A lone phenylalanine sits in a loop of this binding site, alongside helices that mix leucines with small polar residues. The site belongs to an anti-sigma factor antagonist from Streptomyces, and the binder is a nanobody.

Target sequence: MGSDPKADPTTMHPAQNTDTATPSGPRTVLTLTGALDMDTCPRVTVTTDTLTLDGNTLVLDLSAVTFMDSSGLNMLLTLRNRAEAEQGTLELRGLPGQVLRLLDITGTRDLFILAP

Starting nanobody: QLQLVESGGGLVQPGGSLRLSCEASGFTFSIFFSGWYRQAPGKQRELVAFITTANIKAYADSVKGRFTISRDNAKNTVYLQMNSLRPEDTAIYYCAASTLSYDKHESYWGKGTPVTVSS

Predicted starting complex, target first:
């Protein structure tokens, strides 16, 4: 029923590609679950490496993320920098309170585009 | 005991360059994220440049291409090279360091070093 269950949290397929309210081009939604740490972030990176971001928006949905540490922030900043270099956009949405507090403590919230 | 000390600020003409240094003491700097922030009179403090423990760097849009952050963990020091300075870069520049863990967040700030860009 639907997509391959083994690939679901790391799948590169759009979750909300029917949103036509955004005239700037296609959106790819990647939903992350569980921890974002040194053990899990490489899998996210393998997935995002297959994406072409030129003129596109990548949305990371963090609503099911339960934990993030320095490896997670490293990954997010790396992806933000890549999106900028490739003339794409990174948006974060659904940030749990723990993630928001880490962005605030590090002073990095303003580096990211945060969607409601 | 745990301290961050900025240096290298001063008066410079538009188009000039300055290099700020921030030396950490009393803690293991290599496990901390670090950044430079600035506050102009009457304005809120803003992030200028940020560097992670893995040397991933990020910059505010207003300084991209002109400022470069770097770190030297052996010297417990983070640097900000500021080129092509403009009057709107005038501010007090602060160094900060922070570490992230699930149960413990530590953040430290320097006292600031003033930078004035004026003819």
């Amino acid at each position: 029923m639907g997509s391959d269950p083994k690939a679901d949290p790391t799948t590169m397929h759009p979750a909300q590609n029917t949103d036509t309210a955004t005239p700037s081009g296609p959106r790819t939604v990647l939903t992350l679950t569980g921890a974002l740490d040194m053990d899990t972030c490489p899998r996210v990176t393998v997935t995002t490496d297959t994406l072409t971001l030129d003129g596109n928006t990548l949305v990371l949905d963090l609503s099911a993320v339960t934990f993030m540490d320095s490896s997670g922030l490293n990954m997010l900043l790396t992806l933000r920098n890549r999106a900028e270099a490739e003339q794409g956009t990174l948006e974060l949405r659904g940030l749990p309170g723990q993630v928001l507090r880490l962005l605030d403590i590090t002073g990095t919230r303003d580096l990211f585009i945060l969607a409601p | 005991q745990l301290q961050l000390v900025e240096s290298g600020g001063g008066l410079v003409q538009p188009g000039g360059s300055l290099r700020l240094s921030c030396e950490a003491s009393g803690f293991t700097f290599s496990i901390f994220f670090s950044g430079w922030y600035r506050q102009a009179p009457g304005k809120q403090r803003e992030l200028v440049a940020f560097i992670t423990t893995a040397n991933i760097k990020a910059y505010a849009d207003s300084v991209k291409g002109r400022f470069t952050i770097s770190r030297d963990n052996a010297k417990n020091t983070v640097y900000l090279q500021m080129n092509s300075l403009r009057p709107e870069d005038t501010a007090i520049y602060y160094c900060a360091a922070s570490t992230l863990s699930y149960d413990k967040h530590e953040s430290y700030w320097g006292k600031g070093t003033p930078v004035t860009v004026s003819s």

All structures and effects on binding described here are predicted by computation, and none has been measured. Residues are numbered sequentially along each chain, without an antibody numbering scheme.

In the starting model, the nanobody's F50 lies against target L73, L77, T106 and T108, while its CDR3 reaches target F67, L102, I105 and T106. The framework also takes part: Y37 hydrogen-bonds to the backbone of target T106, L47 touches target L111, and K64 forms a salt bridge with target E84. Each variant mutates the nanobody and is compared with the reference, the best design up to that point.

## I56R

Placing arginine at position 56 of CDR2 is predicted to weaken binding greatly. The original isoleucine rests against target L77, a natural pairing of two aliphatic side chains. With arginine, the calculation finds no reliable pose, so there are no new contacts to read. A long, charged side chain is plausibly a poor partner for this leucine. The starting design remains the reference.

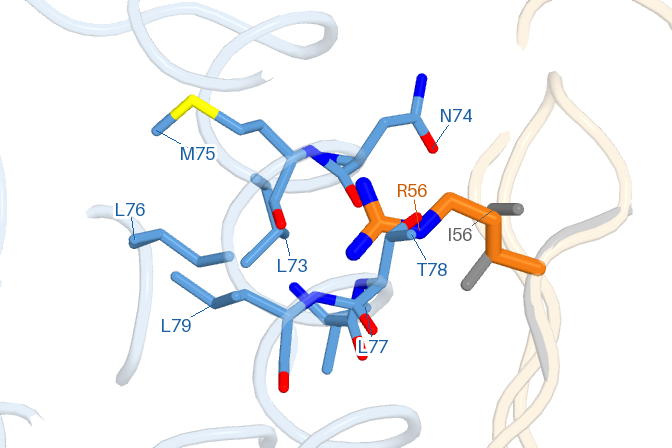
I56R laid onto the earlier design's pose near target N74, L77 and T78, with the old side chain in gray, the new one in orange and the target's residues in blue. The close-ups each come from a single predicted structure, whose polar contacts are dashed; the discussion ignores those that don't recur across predictions.

## Y102R

The CDR3 mutation Y102R ranks better and becomes the reference. Tyrosine lies against target F67, and arginine keeps that contact. Its flat, positively charged guanidinium group can interact well with an aromatic ring, which may be the advantage here. The backbone of nanobody L100 also gains a hydrogen bond to target S70, so some of the benefit could come from how the loop settles.

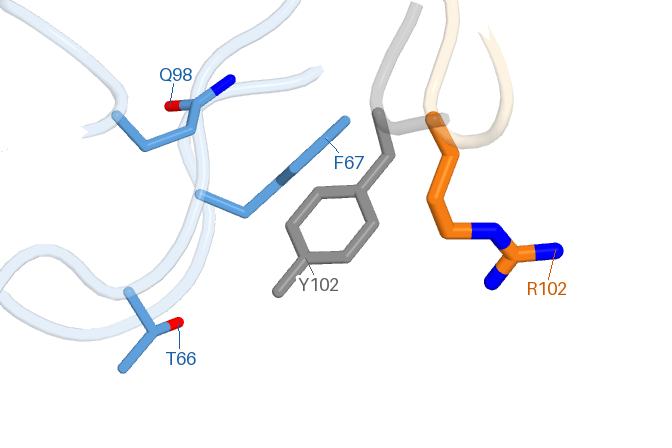
Y102R with target T66, F67 and Q98.

## Y59E

With Y59E, the modelled interaction gets weaker, and the mutation is dropped. Both tyrosine and glutamate only graze target R80 and L111, so the local contacts explain little. The visible changes are in CDR3, where S107 gains a hydrogen bond to the backbone of target I105 and L100 loses its bond to target S70. That exchange may be unfavorable, as may the added negative charge.

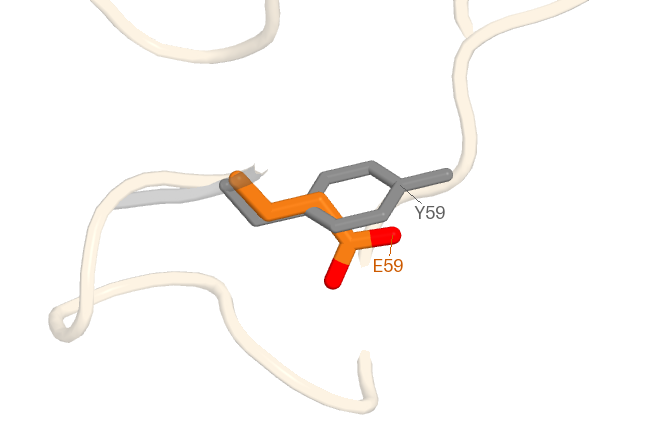
Y59E, with no target residue near enough to be drawn.

## A54L/L100S

The variant A54L/L100S, which alters CDR2 and CDR3 together, is disfavored by the calculation. Leucine at 54 makes fuller contact with target N74 than alanine does, and nanobody F33 now reaches N74 too. Serine at 100 still bonds to target S70 through its backbone, but gives up leucine's packing against target S70, L102 and T106. Nanobody Y37 also loses contact with target G107, and F50 with target L73.

Removing nonpolar bulk at 100 is a likely cost, although the effects of the two mutations cannot be separated. Neither is kept.

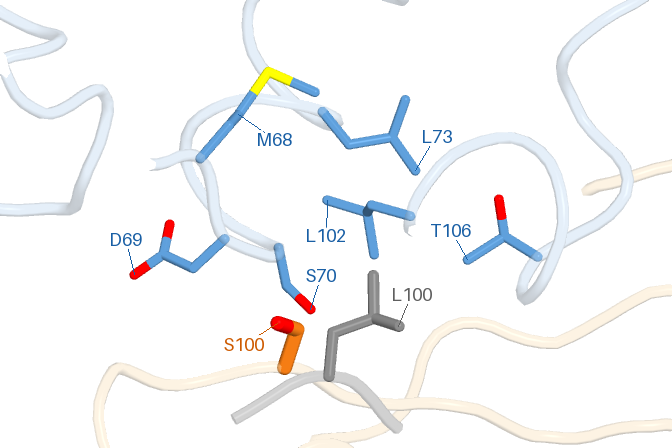
L100S with target M68, D69, S70, L73, L102 and T106.

## F33N

In CDR1, F33N leaves predicted binding about the same. The phenylalanine ring covers target S70 and L73, whereas asparagine makes a hydrogen bond to S70. A polar contact seems to compensate for the lost packing, which is reasonable where a serine and a leucine lie side by side. With no gain, the reference keeps F33.

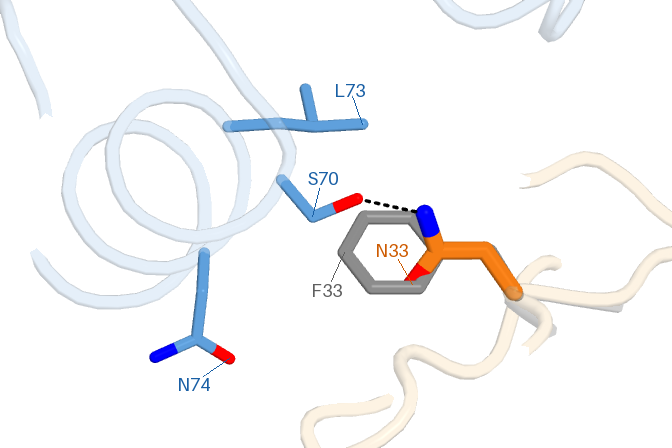
F33N beside target S70, L73 and N74.

## F50Y

The F50Y variant is expected to be a weaker binder. Phenylalanine at this CDR2 position touches target L73, L77, T106 and T108, and tyrosine retains all but L73. Added contacts from nanobody F33 to target N74, and from I56 to target N74 and T78, do not make up the difference. A hydroxyl is costly to bury without a hydrogen-bond partner, and it may push the ring away from the leucine. F50 stays.

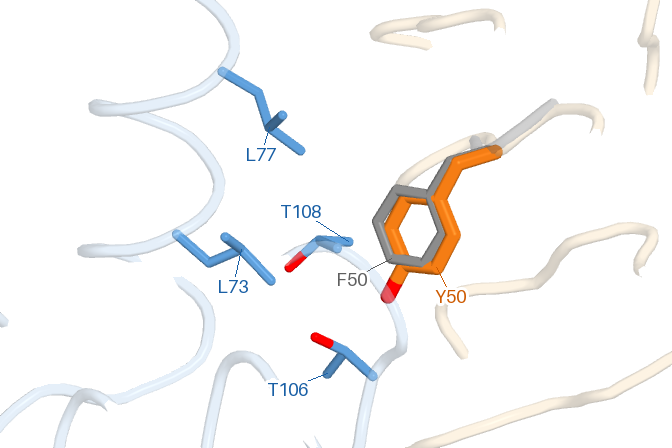
F50Y among target L73, L77, T106 and T108.

## L100F

L100F, in CDR3, is predicted to strengthen binding. Like leucine, phenylalanine contacts target L102 and T106, and it also reaches target D69 and I105. The packing against target S70 goes, but the existing hydrogen bond remains and is joined by a bond between the two backbones. Elsewhere in the nanobody, F33 gains contact with target N74, Y37 shifts its packing from target G107 to T106, and L47 takes up G107.

The larger ring appears to fill this partly hydrophobic surface better and to seat the backbone more favorably. L100F joins Y102R in the reference.

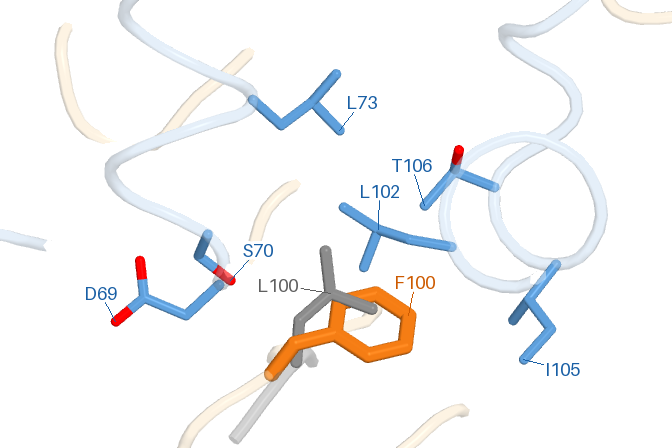
L100F with target D69, S70, L73, L102, I105 and T106.

## S101A

The calculation is essentially indifferent to S101A. Serine and alanine at this CDR3 position both make only glancing contact with target F67 and D69. The serine hydroxyl therefore seems to contribute little to the interface, and the reference is unchanged.

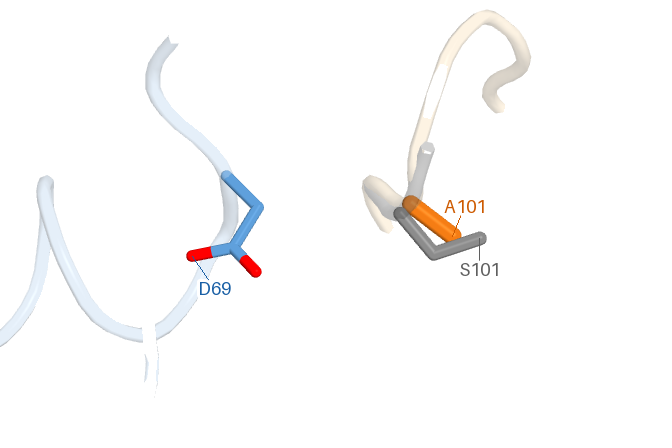
S101A next to target D69.

## T52Y

T52Y ranks far worse than the reference. Threonine at this CDR2 position both touches target N74 and hydrogen-bonds to it, while the tyrosine variant cannot be placed on the target with confidence. Both residues carry a hydroxyl, but tyrosine holds it much farther from the backbone, at the end of a rigid ring. The likely problem is too much bulk for a close polar contact, and T52 is retained.

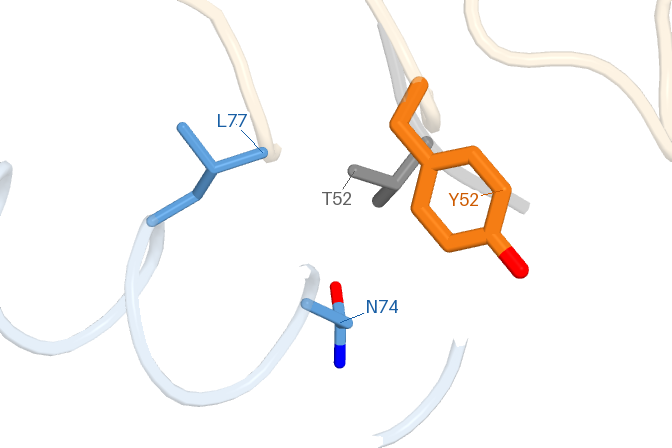
T52Y with target N74 and L77.

## F100E

Introducing glutamate through F100E makes the modelled interaction weaker. The backbone hydrogen bonds to target S70 survive, as do contacts with target D69 and L102, but those with target I105 and T106 disappear. Glutamate also brings a negative charge close to the acidic D69. Since the backbone bonding is intact, the result suggests that the side chain matters in its own right. The reference keeps F100.

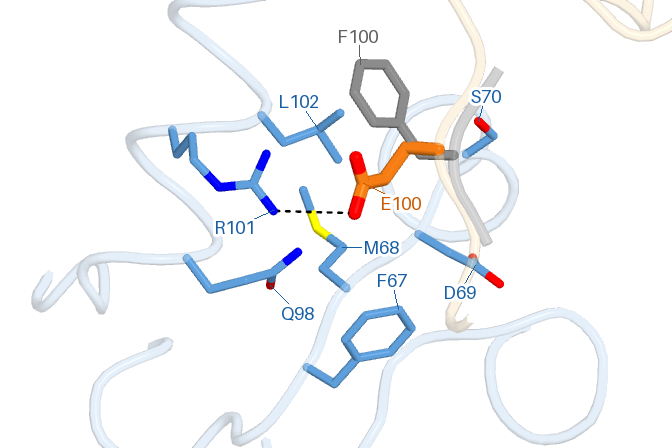
F100E with target residues including F67, D69, S70 and L102.

## K57L

The CDR2 mutation K57L is predicted to weaken binding and is not carried forward. Residue 57 hydrogen-bonds to target N81 through its backbone, and leucine does this just as lysine does. The contacts do not account for the loss. One possibility is that a hydrophobic side chain is poorly suited to a position where it has no target surface to cover.

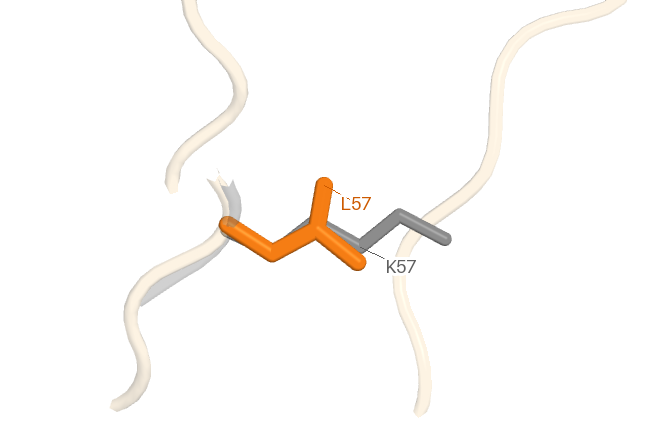
K57L, with no target residue within drawing distance.

## Y59N

Y59N ranks about level with the reference, so Y59 stays. In place of tyrosine's faint contact with target R80 and L111, the asparagine variant has a backbone hydrogen bond to R80. Nanobody K64 also no longer sits close to the positive charge of that arginine. Both changes look helpful, yet they bring no net predicted gain. Set beside Y59E, this suggests that the ring is dispensable and that the earlier penalty comes from the glutamate.

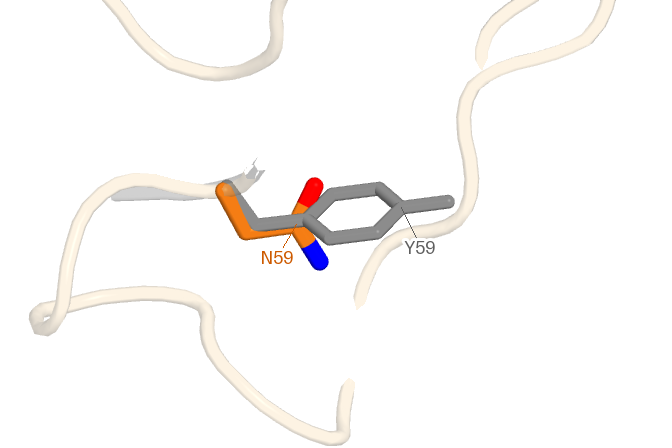
Y59N, with no target residue close enough to appear.

## I56N

The calculation disfavors I56N, and isoleucine is retained. Asparagine gains a hydrogen bond to target T78 but gives up the packing against target L77. A new hydrogen bond often yields little because its partners must first shed water, whereas covering a leucine is usually favorable. Together with I56R, this points to a preference for a nonpolar side chain at 56.

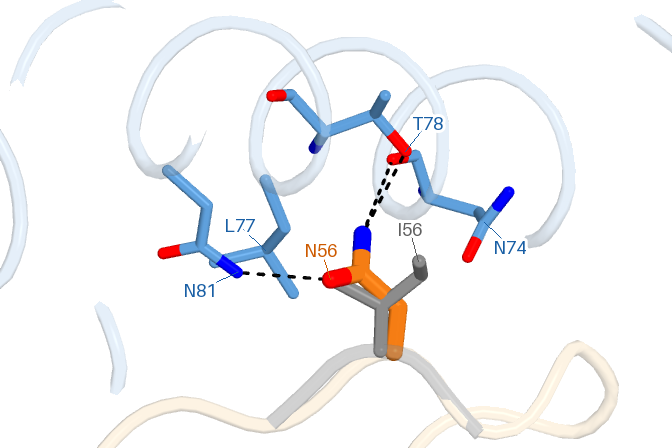
I56N with target N74, L77, T78 and N81.

## T53S/S101Y

Combining T53S in CDR2 with S101Y in CDR3 gives a variant that is expected to be a stronger binder. Position 53 has no steady contact with the target before or after. At 101, tyrosine lies against target D69 and S70, where serine hardly reaches the surface, and the neighboring F100 gives up its own contact with D69.

The new aromatic packing makes S101Y the more obvious explanation, but neither mutation is tested alone, so the credit belongs to the pair. Both enter the reference.

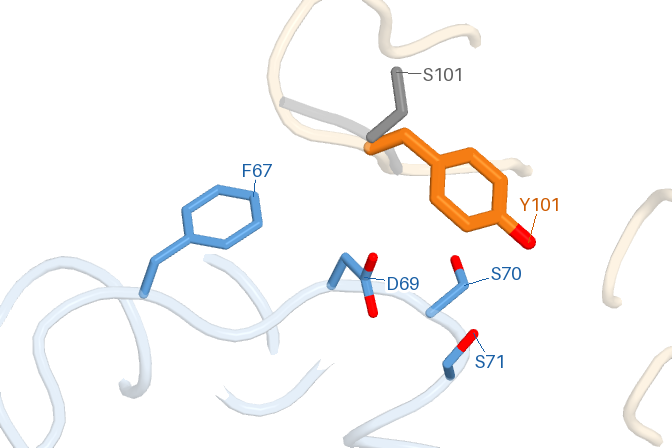
S101Y with target F67, D69, S70 and S71.

## F33S/T52W

F33S/T52W is strongly disfavored and is set aside. In the reference, F33 covers target S70, L73 and N74, and T52 hydrogen-bonds to N74. The variant yields no dependable model of the complex. Crowding by tryptophan would fit the result for T52Y, although the loss of the ring at 33 may contribute as well.

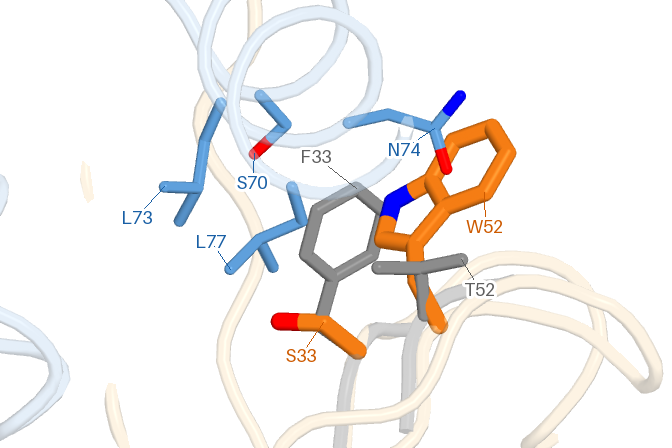
F33S/T52W superimposed on the earlier design's pose, with target S70, L73, N74 and L77.

## F33Y

With F33Y, the modelled interaction gets much weaker. Locally the change looks attractive: tyrosine still lies against target S70 and L73, and it forms hydrogen bonds to S70 and N74, though it no longer packs against N74. Nanobody H105 also gains contact with target I105. In the framework, however, Y37 loses its packing against target T106, and L47 loses target G107 and T108.

Accommodating the hydroxyl may shift the nanobody at the expense of those framework contacts. Because the smaller asparagine is tolerated in an earlier reference, size is a likelier cause than polarity alone. F33 is kept.

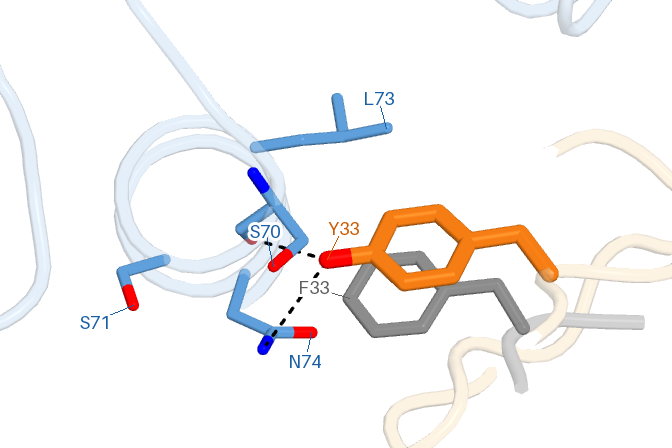
F33Y beside target S70, S71, L73 and N74.

## K57N

K57N makes no appreciable difference to predicted binding, and the reference retains lysine. The backbone hydrogen bond to target N81 is again preserved. Asparagine removes the positive charge just as leucine does, so charge loss alone is unlikely to explain K57L. A preference for a polar side chain would fit both results.

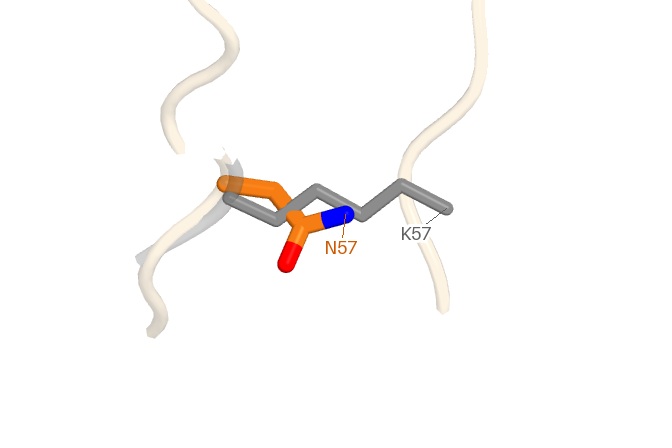
K57N, with no target residue near enough to be shown.

## F100L

Returning to leucine with F100L is predicted to weaken binding greatly, so phenylalanine stays. Leucine touches target S70, L102 and T106, but the backbone hydrogen bonds to S70 are gone. Nanobody F33, Y37 and L47 lose their packing against target N74, T106 and G107, respectively. Nanobody H105 gains contact with target I105, while nanobody D61 comes near the like charge of target E84.

The ring seems to support the seating of the wider interface. The penalty is more marked than the earlier gain from L100F, perhaps because the surroundings now include S53 and Y101.

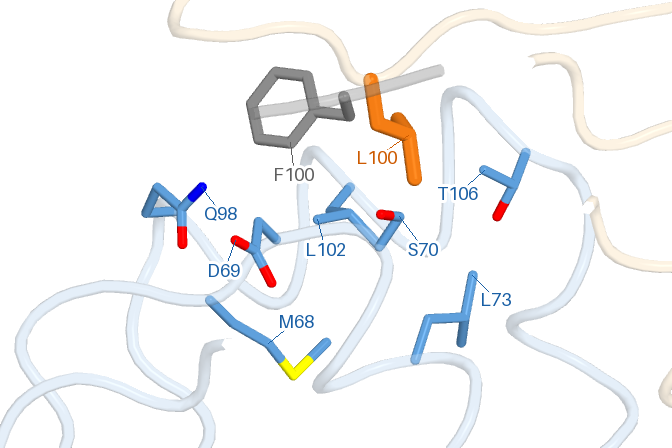
F100L with target residues including D69, S70, L102 and T106.

## The resulting design

The best design is T53S/L100F/S101Y/Y102R. It ranks far better than the starting nanobody, and its interface is predicted with confidence.

Final nanobody: QLQLVESGGGLVQPGGSLRLSCEASGFTFSIFFSGWYRQAPGKQRELVAFITSANIKAYADSVKGRFTISRDNAKNTVYLQMNSLRPEDTAIYYCAASTFYRDKHESYWGKGTPVTVSS

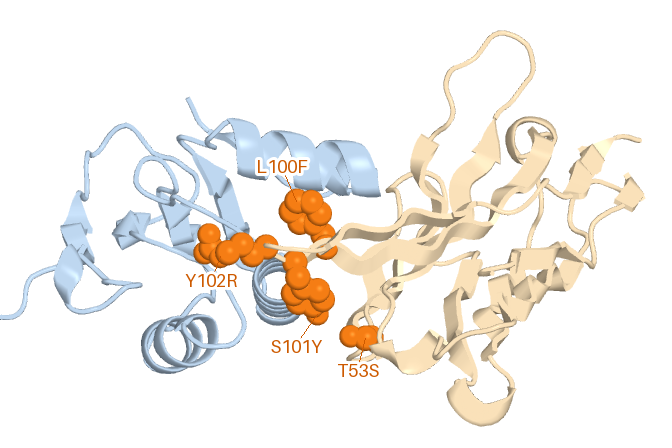
The whole final complex, with the target in pale blue, the nanobody in pale orange and the side chains that differ from the start as orange spheres.

Around the target's F67 to S70 stretch, the predictions favor large side chains in CDR3. Phenylalanine at 100 ranks above leucine and glutamate, touching target L102 while its backbone bonds to S70. Tyrosine at 101, favored together with serine at 53, covers target D69 and S70, and arginine at 102 lies against target F67.

Along the target's helices, the calculation prefers nonpolar side chains on the leucines, with nanobody F50 against L73 and L77 and I56 against L77. A compact threonine at 52 suits target N74, and position 33 accepts phenylalanine or, in the background tested, asparagine. Nanobody Y37, L47, A58 and K64 complete the modelled interface, although no variant tests them.

The predictions argue against bulky aromatics at 52, tyrosine at 33 or 50, polar or charged residues at 56, glutamate at 59 or 100, and leucine at 57. On this surface, no variant ranks better by gaining a side-chain hydrogen bond at the cost of packing.